# Fitting a nanobody to 3-dehydroquinate dehydratase

The chemical problem at this site on bacterial 3-dehydroquinate dehydratase was its mixed surface. Helices and loops set aromatic and aliphatic groups beside charged side chains and exposed backbone, so a binder had to cover nonpolar patches without leaving buried polar groups unpaired. Every structure and binding outcome described here came from computation rather than measurement.

Target sequence: MTNADTAGSAGTTGTQDGRRLRFALLNGLNMTNLGRRDQNIYGSIASLQALEDLVAEVGDAVGVDVTAFHSNHEGDLVDFLEANPHMDGYVINPGGLWAFGDPTRIALEETGRPFVEVHFANIFATGHLSTFTQSCDATVMGLRHHGYIGAVVALAASVRAPASN

Starting nanobody: QVQLVETGGGLVQAGGSLRLSCAASGSTSNVQLYGWFRQAPGKEREFVATILVADDYTYYADSVKGRFTISRDNGKNMVYLQMHSLKPEDTAIYYCAAVKRDDDDDFLFDLYWGQGTQVTVSS

The predicted pose of the binder on its target:
């Protein structure tokens, strides 16, 4: 028995076995500079590029094509989202945009697609209340790079689930 | 640590103009964004405007778009909010804010607030 694909399945079979999903992975403000000050910033991951590659590999294993994008410039993030509005879902670590990144948050909302917010640290424990949390479908925080892996797998499962609950 | 000090608040008549200044000091080299928020009596603090340090990208709340301009002077560590066409509903304490990468944890981005400056718009 096949499950209906609730994202973009109008007029097609929604199956867990047939359709690859497309996600964008976004990393915002100052994620590219993290390794320059502390070699342990990514834990066992050597660079942002290595993180993006790992996430793409995990995505592929669960039937998801991941397009990765990162910038220190919020305008670039907004432009990317406007150019890529038809993904099945988005995963974003806003980096330094957590408090003030409304342009990016609104661009994500305007896609009409689900997204998961990721943070390496447990930002809630230090009183950092992300503006993205009000718009996202879920937030994963405190698990370093593993949060990205969890976000992709969980979002894929959620997008593939029947449209109830 | 970042210290933020707002100046330039005061009483102004409706339709008037005012410029707020925010002097940033301390460890400012890793500040990523500056912004302005405001809080009217009995209301929640609300976003007004942001400016990104990397490229001076700006964003404004709908309620102030076209009337307020945020800007920076890189050489002076100053952030400004130029306000025109002021309305009684703009009456609030205005706060400067900064987001900076934490000195001890590269994965945290700390939010710093100034003490606020009162803007009162009389009708």

Residues were numbered sequentially along each chain, without an antibody numbering scheme. Each trial made replacements in the best design so far, called the reference.

## CDR1 and CDR3 at the target's loops

Trial 1 combined Q32A in CDR1 with V99I in CDR3 and came out about level in the prediction. Binder Gln32 had touched target Leu29 and hydrogen-bonded to Asn30, whereas alanine, lacking the amide, kept only the Leu29 contact. Binder Ile99 retained valine's contacts with target Gly96 and Phe100 and also reached Trp98 and Ala99. The gain may have offset the loss, and the starting design remained the reference.

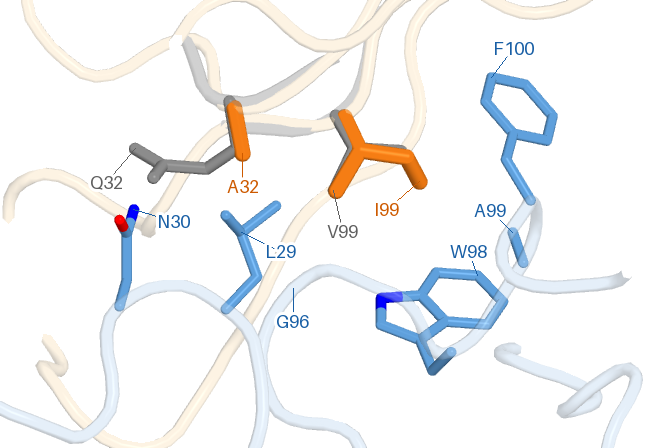
V99I and Q32A near target Leu29, Asn30 and Phe100, with old side chains in gray, new ones in orange and target residues in blue. Here and below, any dashes link polar atoms that lie close in one sampled model; the text follows the consensus of the predictions, so the two can differ.

Trial 2 joined Y59R in CDR2 to V99G and R101W in CDR3, and came out ahead in the prediction. Binder Tyr59 had rested against target Asp102 and Pro103; arginine instead formed a salt bridge with Glu74 and a hydrogen bond to the Phe100 backbone. Binder Gly99 gave up valine's contacts. Binder Arg101 had hydrogen-bonded to the backbone of target Asn30, while tryptophan spread across Asn30, Met31, Arg37 and Gly95.

The nanobody also shifted, breaking the salt bridge from its Asp106 to target Arg37 and drawing its Phe109 away from target Gly95. Glycine may have made room for the broad indole, but no replacement could be credited alone. All three entered the new reference.

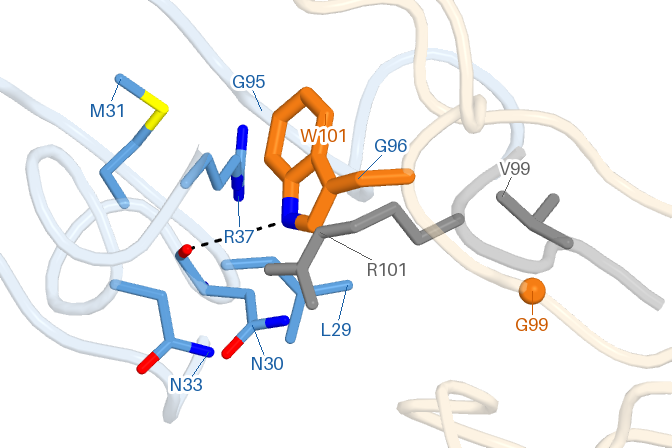
R101W and V99G beside target Asn30, Met31, Arg37, Gly95 and Gly96.

Trial 3, the reversal W101R, fell far behind in the prediction and was discarded. Binder Trp101 had covered the target surface around Asn30 and Gly95, and without it the nanobody could not be placed reliably. Arginine had served in the starting design, so the need for a flat ring probably depended on context, perhaps on the nearby binder Gly99.

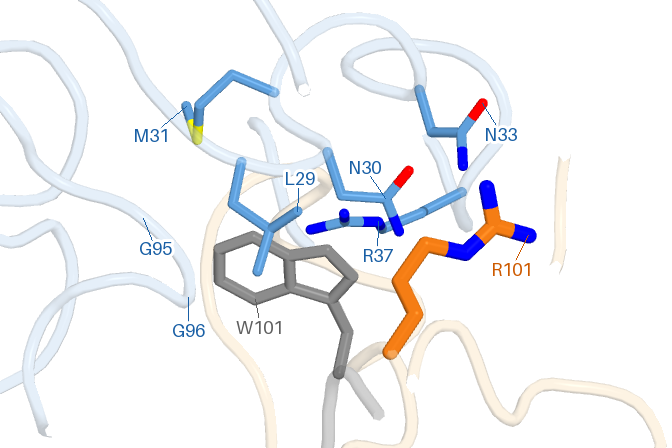
W101R laid onto the earlier design's pose, near target Asn30, Met31, Arg37 and Gly95.

## CDR3 against target Trp98

With F109Y alone, trial 4 was far less likely to bind, by the model. Binder Phe109 in CDR3 had lain against target Gly96 and Trp98, with its backbone hydrogen-bonded to Trp98. The variant had no dependable binding geometry. Tyrosine adds only a hydroxyl, which suggested that this spot lacked either room or a partner for it.

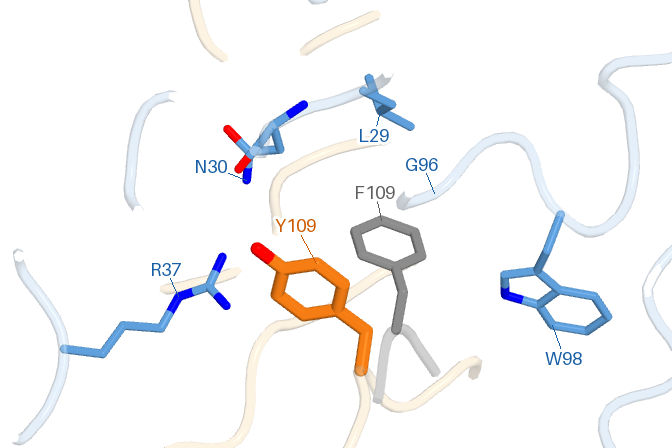
F109Y laid onto the earlier design's pose, near target Asn30, Gly96 and Trp98.

Trial 5 combined R59F, D104Q and F109S and came out far behind in the prediction. Phenylalanine could not reproduce the salt bridge from binder Arg59 to target Glu74, and serine removed the ring beside target Trp98. Binder Asp104 in CDR3 had held no lasting contact. The new interface was too uncertain to divide the loss among them.

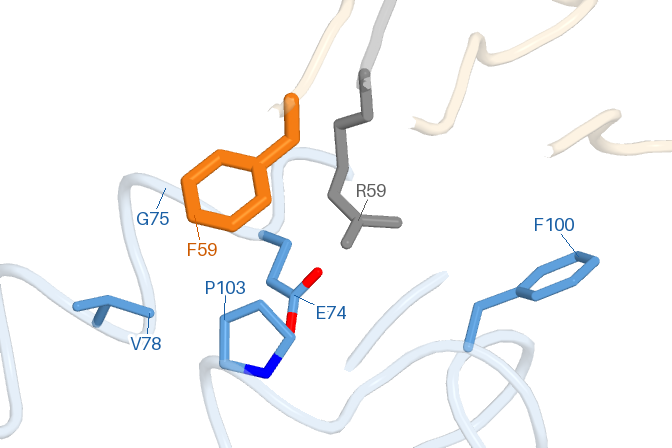
R59F beside target Glu74, Gly75, Val78, Phe100 and Pro103.

Pairing Q32D with F109Y made trial 6 much less likely to bind, by the model. Binder Gln32 had hydrogen-bonded to target Asn30, and aspartate was shorter and charged. No trustworthy complex emerged, but F109Y had done as much alone, so the aspartate's effect stayed hidden.

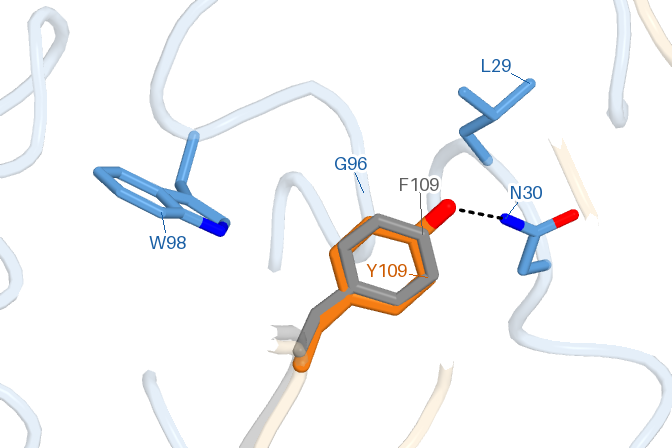
F109Y among target Leu29, Asn30, Gly96 and Trp98.

Trial 7, carrying Q32F, Y57N and F109Q, finished far behind in the prediction. It removed the binder's amide beside target Asn30, its CDR2 ring against target His73 and its CDR3 ring against target Trp98. Lost aromatic packing was a plausible cause, although the variant's contacts could not be established.

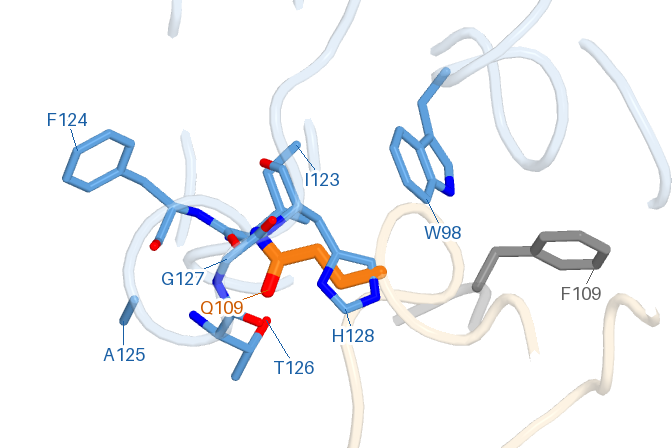
F109Q laid onto the earlier design's pose, near target Trp98, Ile123, Thr126 and His128.

In trial 8, Q32E, W101R and F109Y left the nanobody far less likely to bind, by the model. Its position on the target was unresolved. Both CDR3 replacements had already been costly alone, so little could be learned about glutamate facing target Asn30.

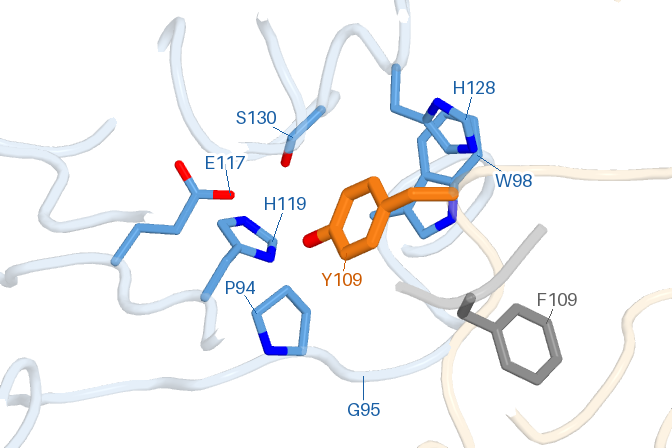
F109Y laid onto the earlier design's pose, near target Gly95, Trp98, His119 and His128.

Trial 9 brought together Y57L, R59W and F109H and fell far behind in the prediction. The binder lost its ring at target His73 and its charge at target Glu74, and offered target Trp98 a smaller, more polar ring. With no reliable pose, any of these could have mattered. The trial 2 design remained the reference.

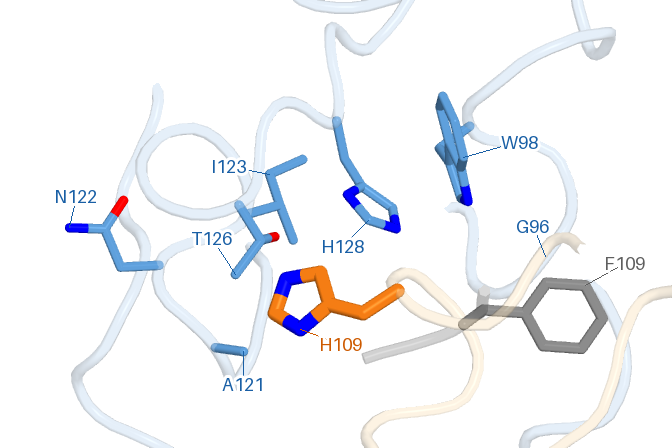
F109H laid onto the earlier design's pose, near target Gly96, Trp98, Ile123 and His128.

## The surfaces around target Leu29 and Arg37

Trial 10 introduced Q32L, W101L and D106E and was much less likely to bind, by the model. Binder Leu32 could not repeat glutamine's hydrogen bond to target Asn30, and Leu101 offered less surface than an indole. Binder Asp106 in CDR3 had formed a salt bridge with target Arg144 in the reference; glutamate kept the charge but lengthened its reach. The new contacts were uncertain.

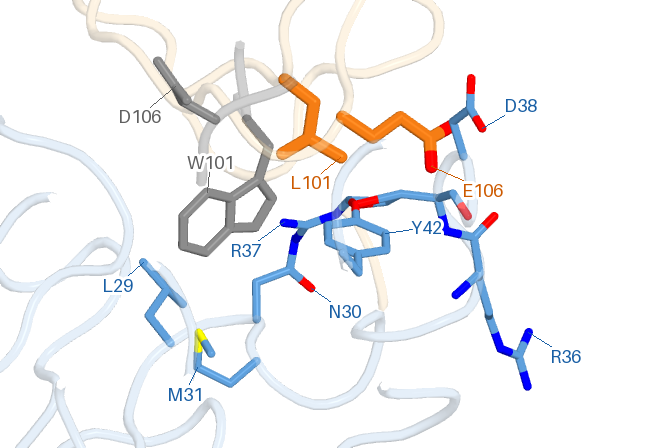
W101L and D106E laid onto the earlier design's pose, near target Asn30, Met31, Arg37 and Tyr42.

L52T with D104W put trial 11 far behind in the prediction. Binder Leu52 in CDR2 had touched target Leu29 and Asn72, which the shorter threonine might not reach. Tryptophan added bulk at a binder position with no steady partner. The complex was too poorly defined to separate these effects.

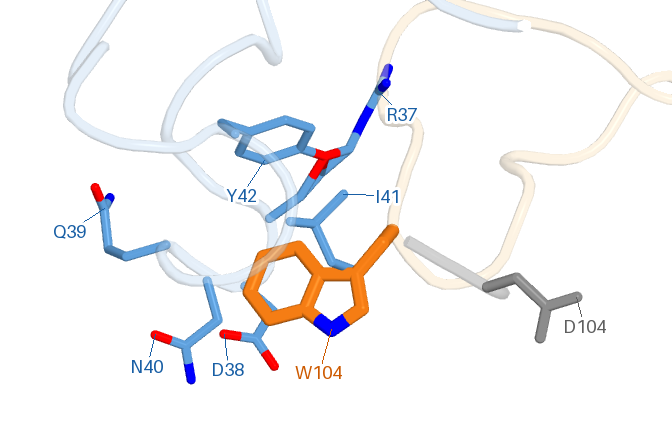
D104W laid onto the earlier design's pose, alongside target Arg37 through Tyr42.

Trial 12, with Y57F, D106H and F107Y, also came out far behind in the prediction. The binder lost a hydroxyl from the ring at target His73 and the negative charge paired with target Arg144. It gained a hydroxyl on the CDR3 ring that had met target Tyr42 and Phe120. Losing the salt bridge may have contributed, but no credible pose confirmed this.

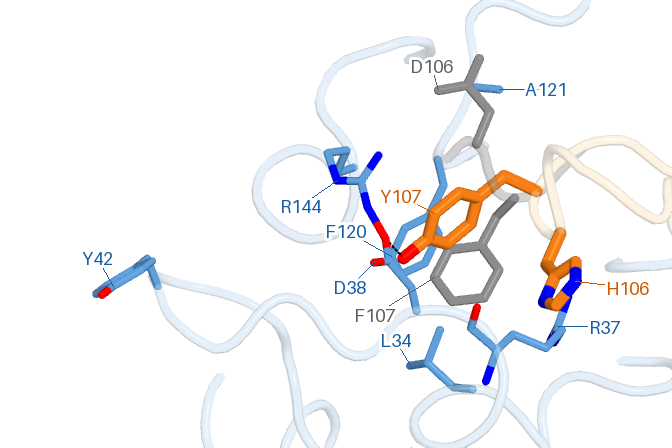
F107Y and D106H near target Arg37, Tyr42, Phe120 and Arg144.

The single replacement L33I made trial 13 far less likely to bind, by the model. Binder Leu33 in CDR1 had nestled against target Leu29 and Phe100. Isoleucine is similarly nonpolar and merely branches closer to the backbone, yet the nanobody lost its defined placement. The contacts did not explain so large an effect.

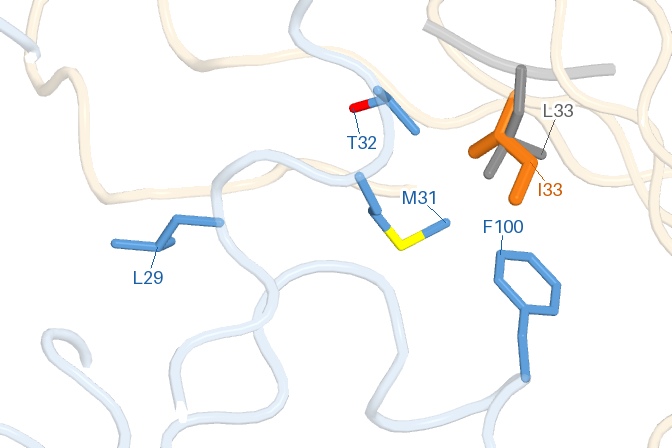
L33I beside target Leu29, Met31, Thr32 and Phe100.

Trial 14 tested Q32D alone and landed far behind in the prediction, leaving the reference unchanged. The shorter acid may have disrupted the binder's hydrogen bond to target Asn30, though again no pose was secure. That such varied replacements all unsettled the complex suggested that the reference itself was fragile.

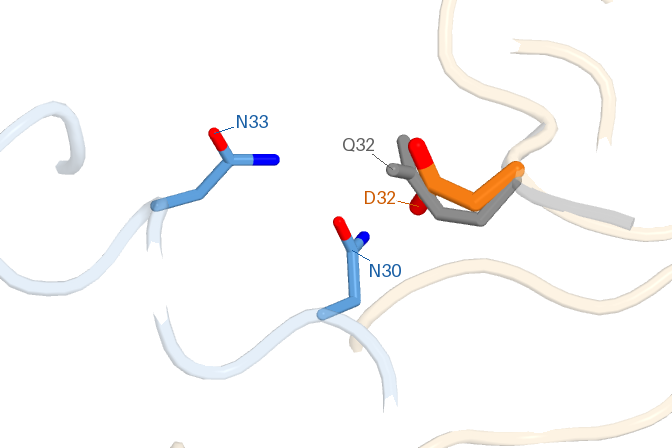
Q32D laid onto the earlier design's pose, near target Asn30 and Asn33.

## CDR2 at the helices and the neighboring CDR1

Trial 15, the reversal R59Y, came out far ahead in the prediction and became the reference. Binder Arg59 had made a salt bridge to target Glu74 and a hydrogen bond to the Phe100 backbone; tyrosine instead lay against Glu74, Gly75, Val78 and Pro103. Binder framework residue Phe47 gained contact with target Asp102 and Pro103, and binder Tyr57 hydrogen-bonded to the backbone of target Gly75. Binder Gln32 and Leu52 eased away from target Asn30 and Asn72, respectively. A ring apparently seated the nanobody on these helices better than a flexible charged chain, whose salt bridge had to compete with water.

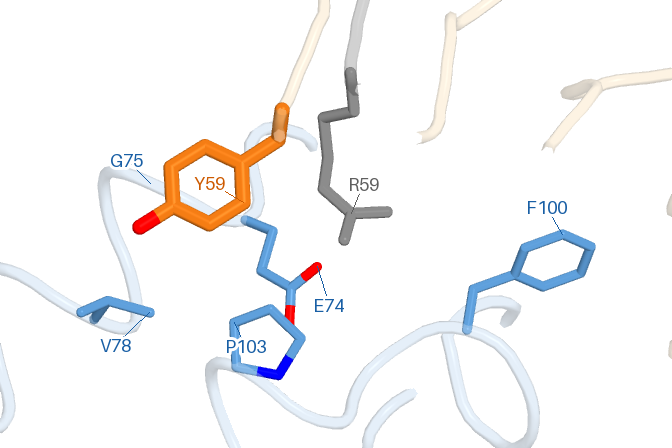
R59Y beside target Glu74, Gly75, Val78, Phe100 and Pro103.

Trial 16 combined Q32D and L33I and was more likely to bind, by the model, so both were kept. Binder Asp32 only grazed target Asn30, as glutamine had in this reference, and binder Ile33 preserved leucine's contacts with target Leu29 and Phe100. Binder Leu52 regained target Asn72, while binder Asp110 lost its hydrogen bond to target His128. These small changes did not clearly explain the gain. Each replacement had been very costly alone alongside binder Arg59, so the return of Tyr59, or their pairing, probably changed their effect.

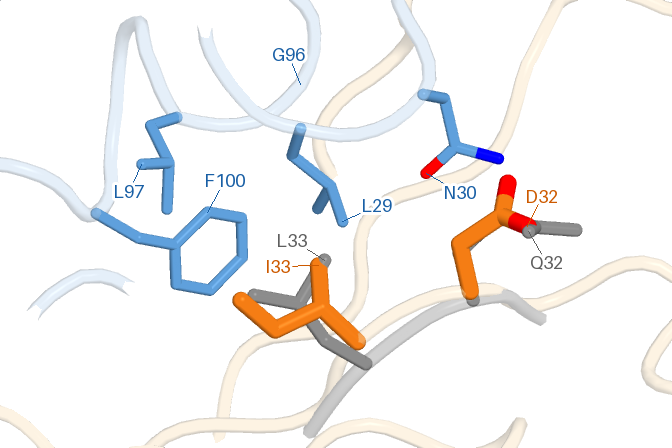
L33I and Q32D near target Leu29, Asn30 and Phe100.

## The whole interface

The trial 16 design was the best overall and came out far ahead of the start in the prediction. It carried Q32D, L33I, V99G and R101W.

Final nanobody: QVQLVETGGGLVQAGGSLRLSCAASGSTSNVDIYGWFRQAPGKEREFVATILVADDYTYYADSVKGRFTISRDNGKNMVYLQMHSLKPEDTAIYYCAAGKWDDDDDFLFDLYWGQGTQVTVSS

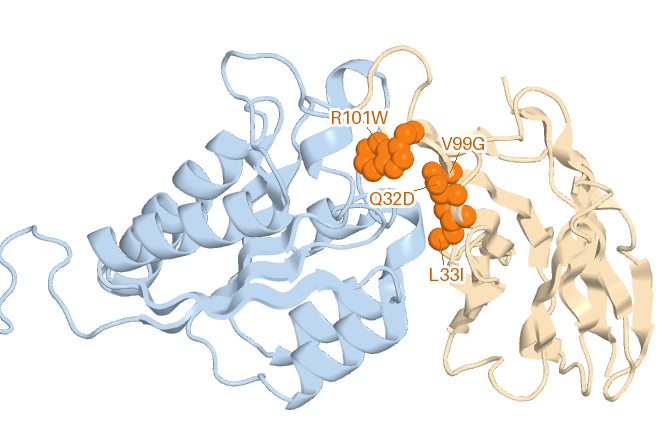
The whole final complex, with the target in pale blue, the binder in pale orange and side chains that differ from the start as orange spheres.

The predictions favored a largely nonpolar interface built around aromatic rings. Single replacements gave the clearest support to binder Tyr59 against target Glu74, Gly75 and Pro103, binder Trp101 across target Asn30, Arg37 and Gly95, and binder Phe109 against target Gly96 and Trp98. Trp101 was only ever tested with glycine at binder position 99.

Other preferences rested mainly on the modelled contacts. Binder Ile33, Phe37, Thr50, Ala97 and Leu111 surrounded target Phe100, while binder Leu52, Phe107 and Leu108 covered target Leu29, Phe120 and Ile123, respectively. Hydrogen bonds joined binder Asp55 to target His73, binder Tyr57 to the target Gly75 backbone, and the binder Asp106 backbone to target Arg37.

The predictions disfavored arginine in place of binder Tyr59 or Trp101, and an added hydroxyl on Phe109, although the last two were tested only in the apparently fragile Arg59 design. They favored keeping these rings and judging replacements at binder positions 32 and 33 together with the rest of the interface.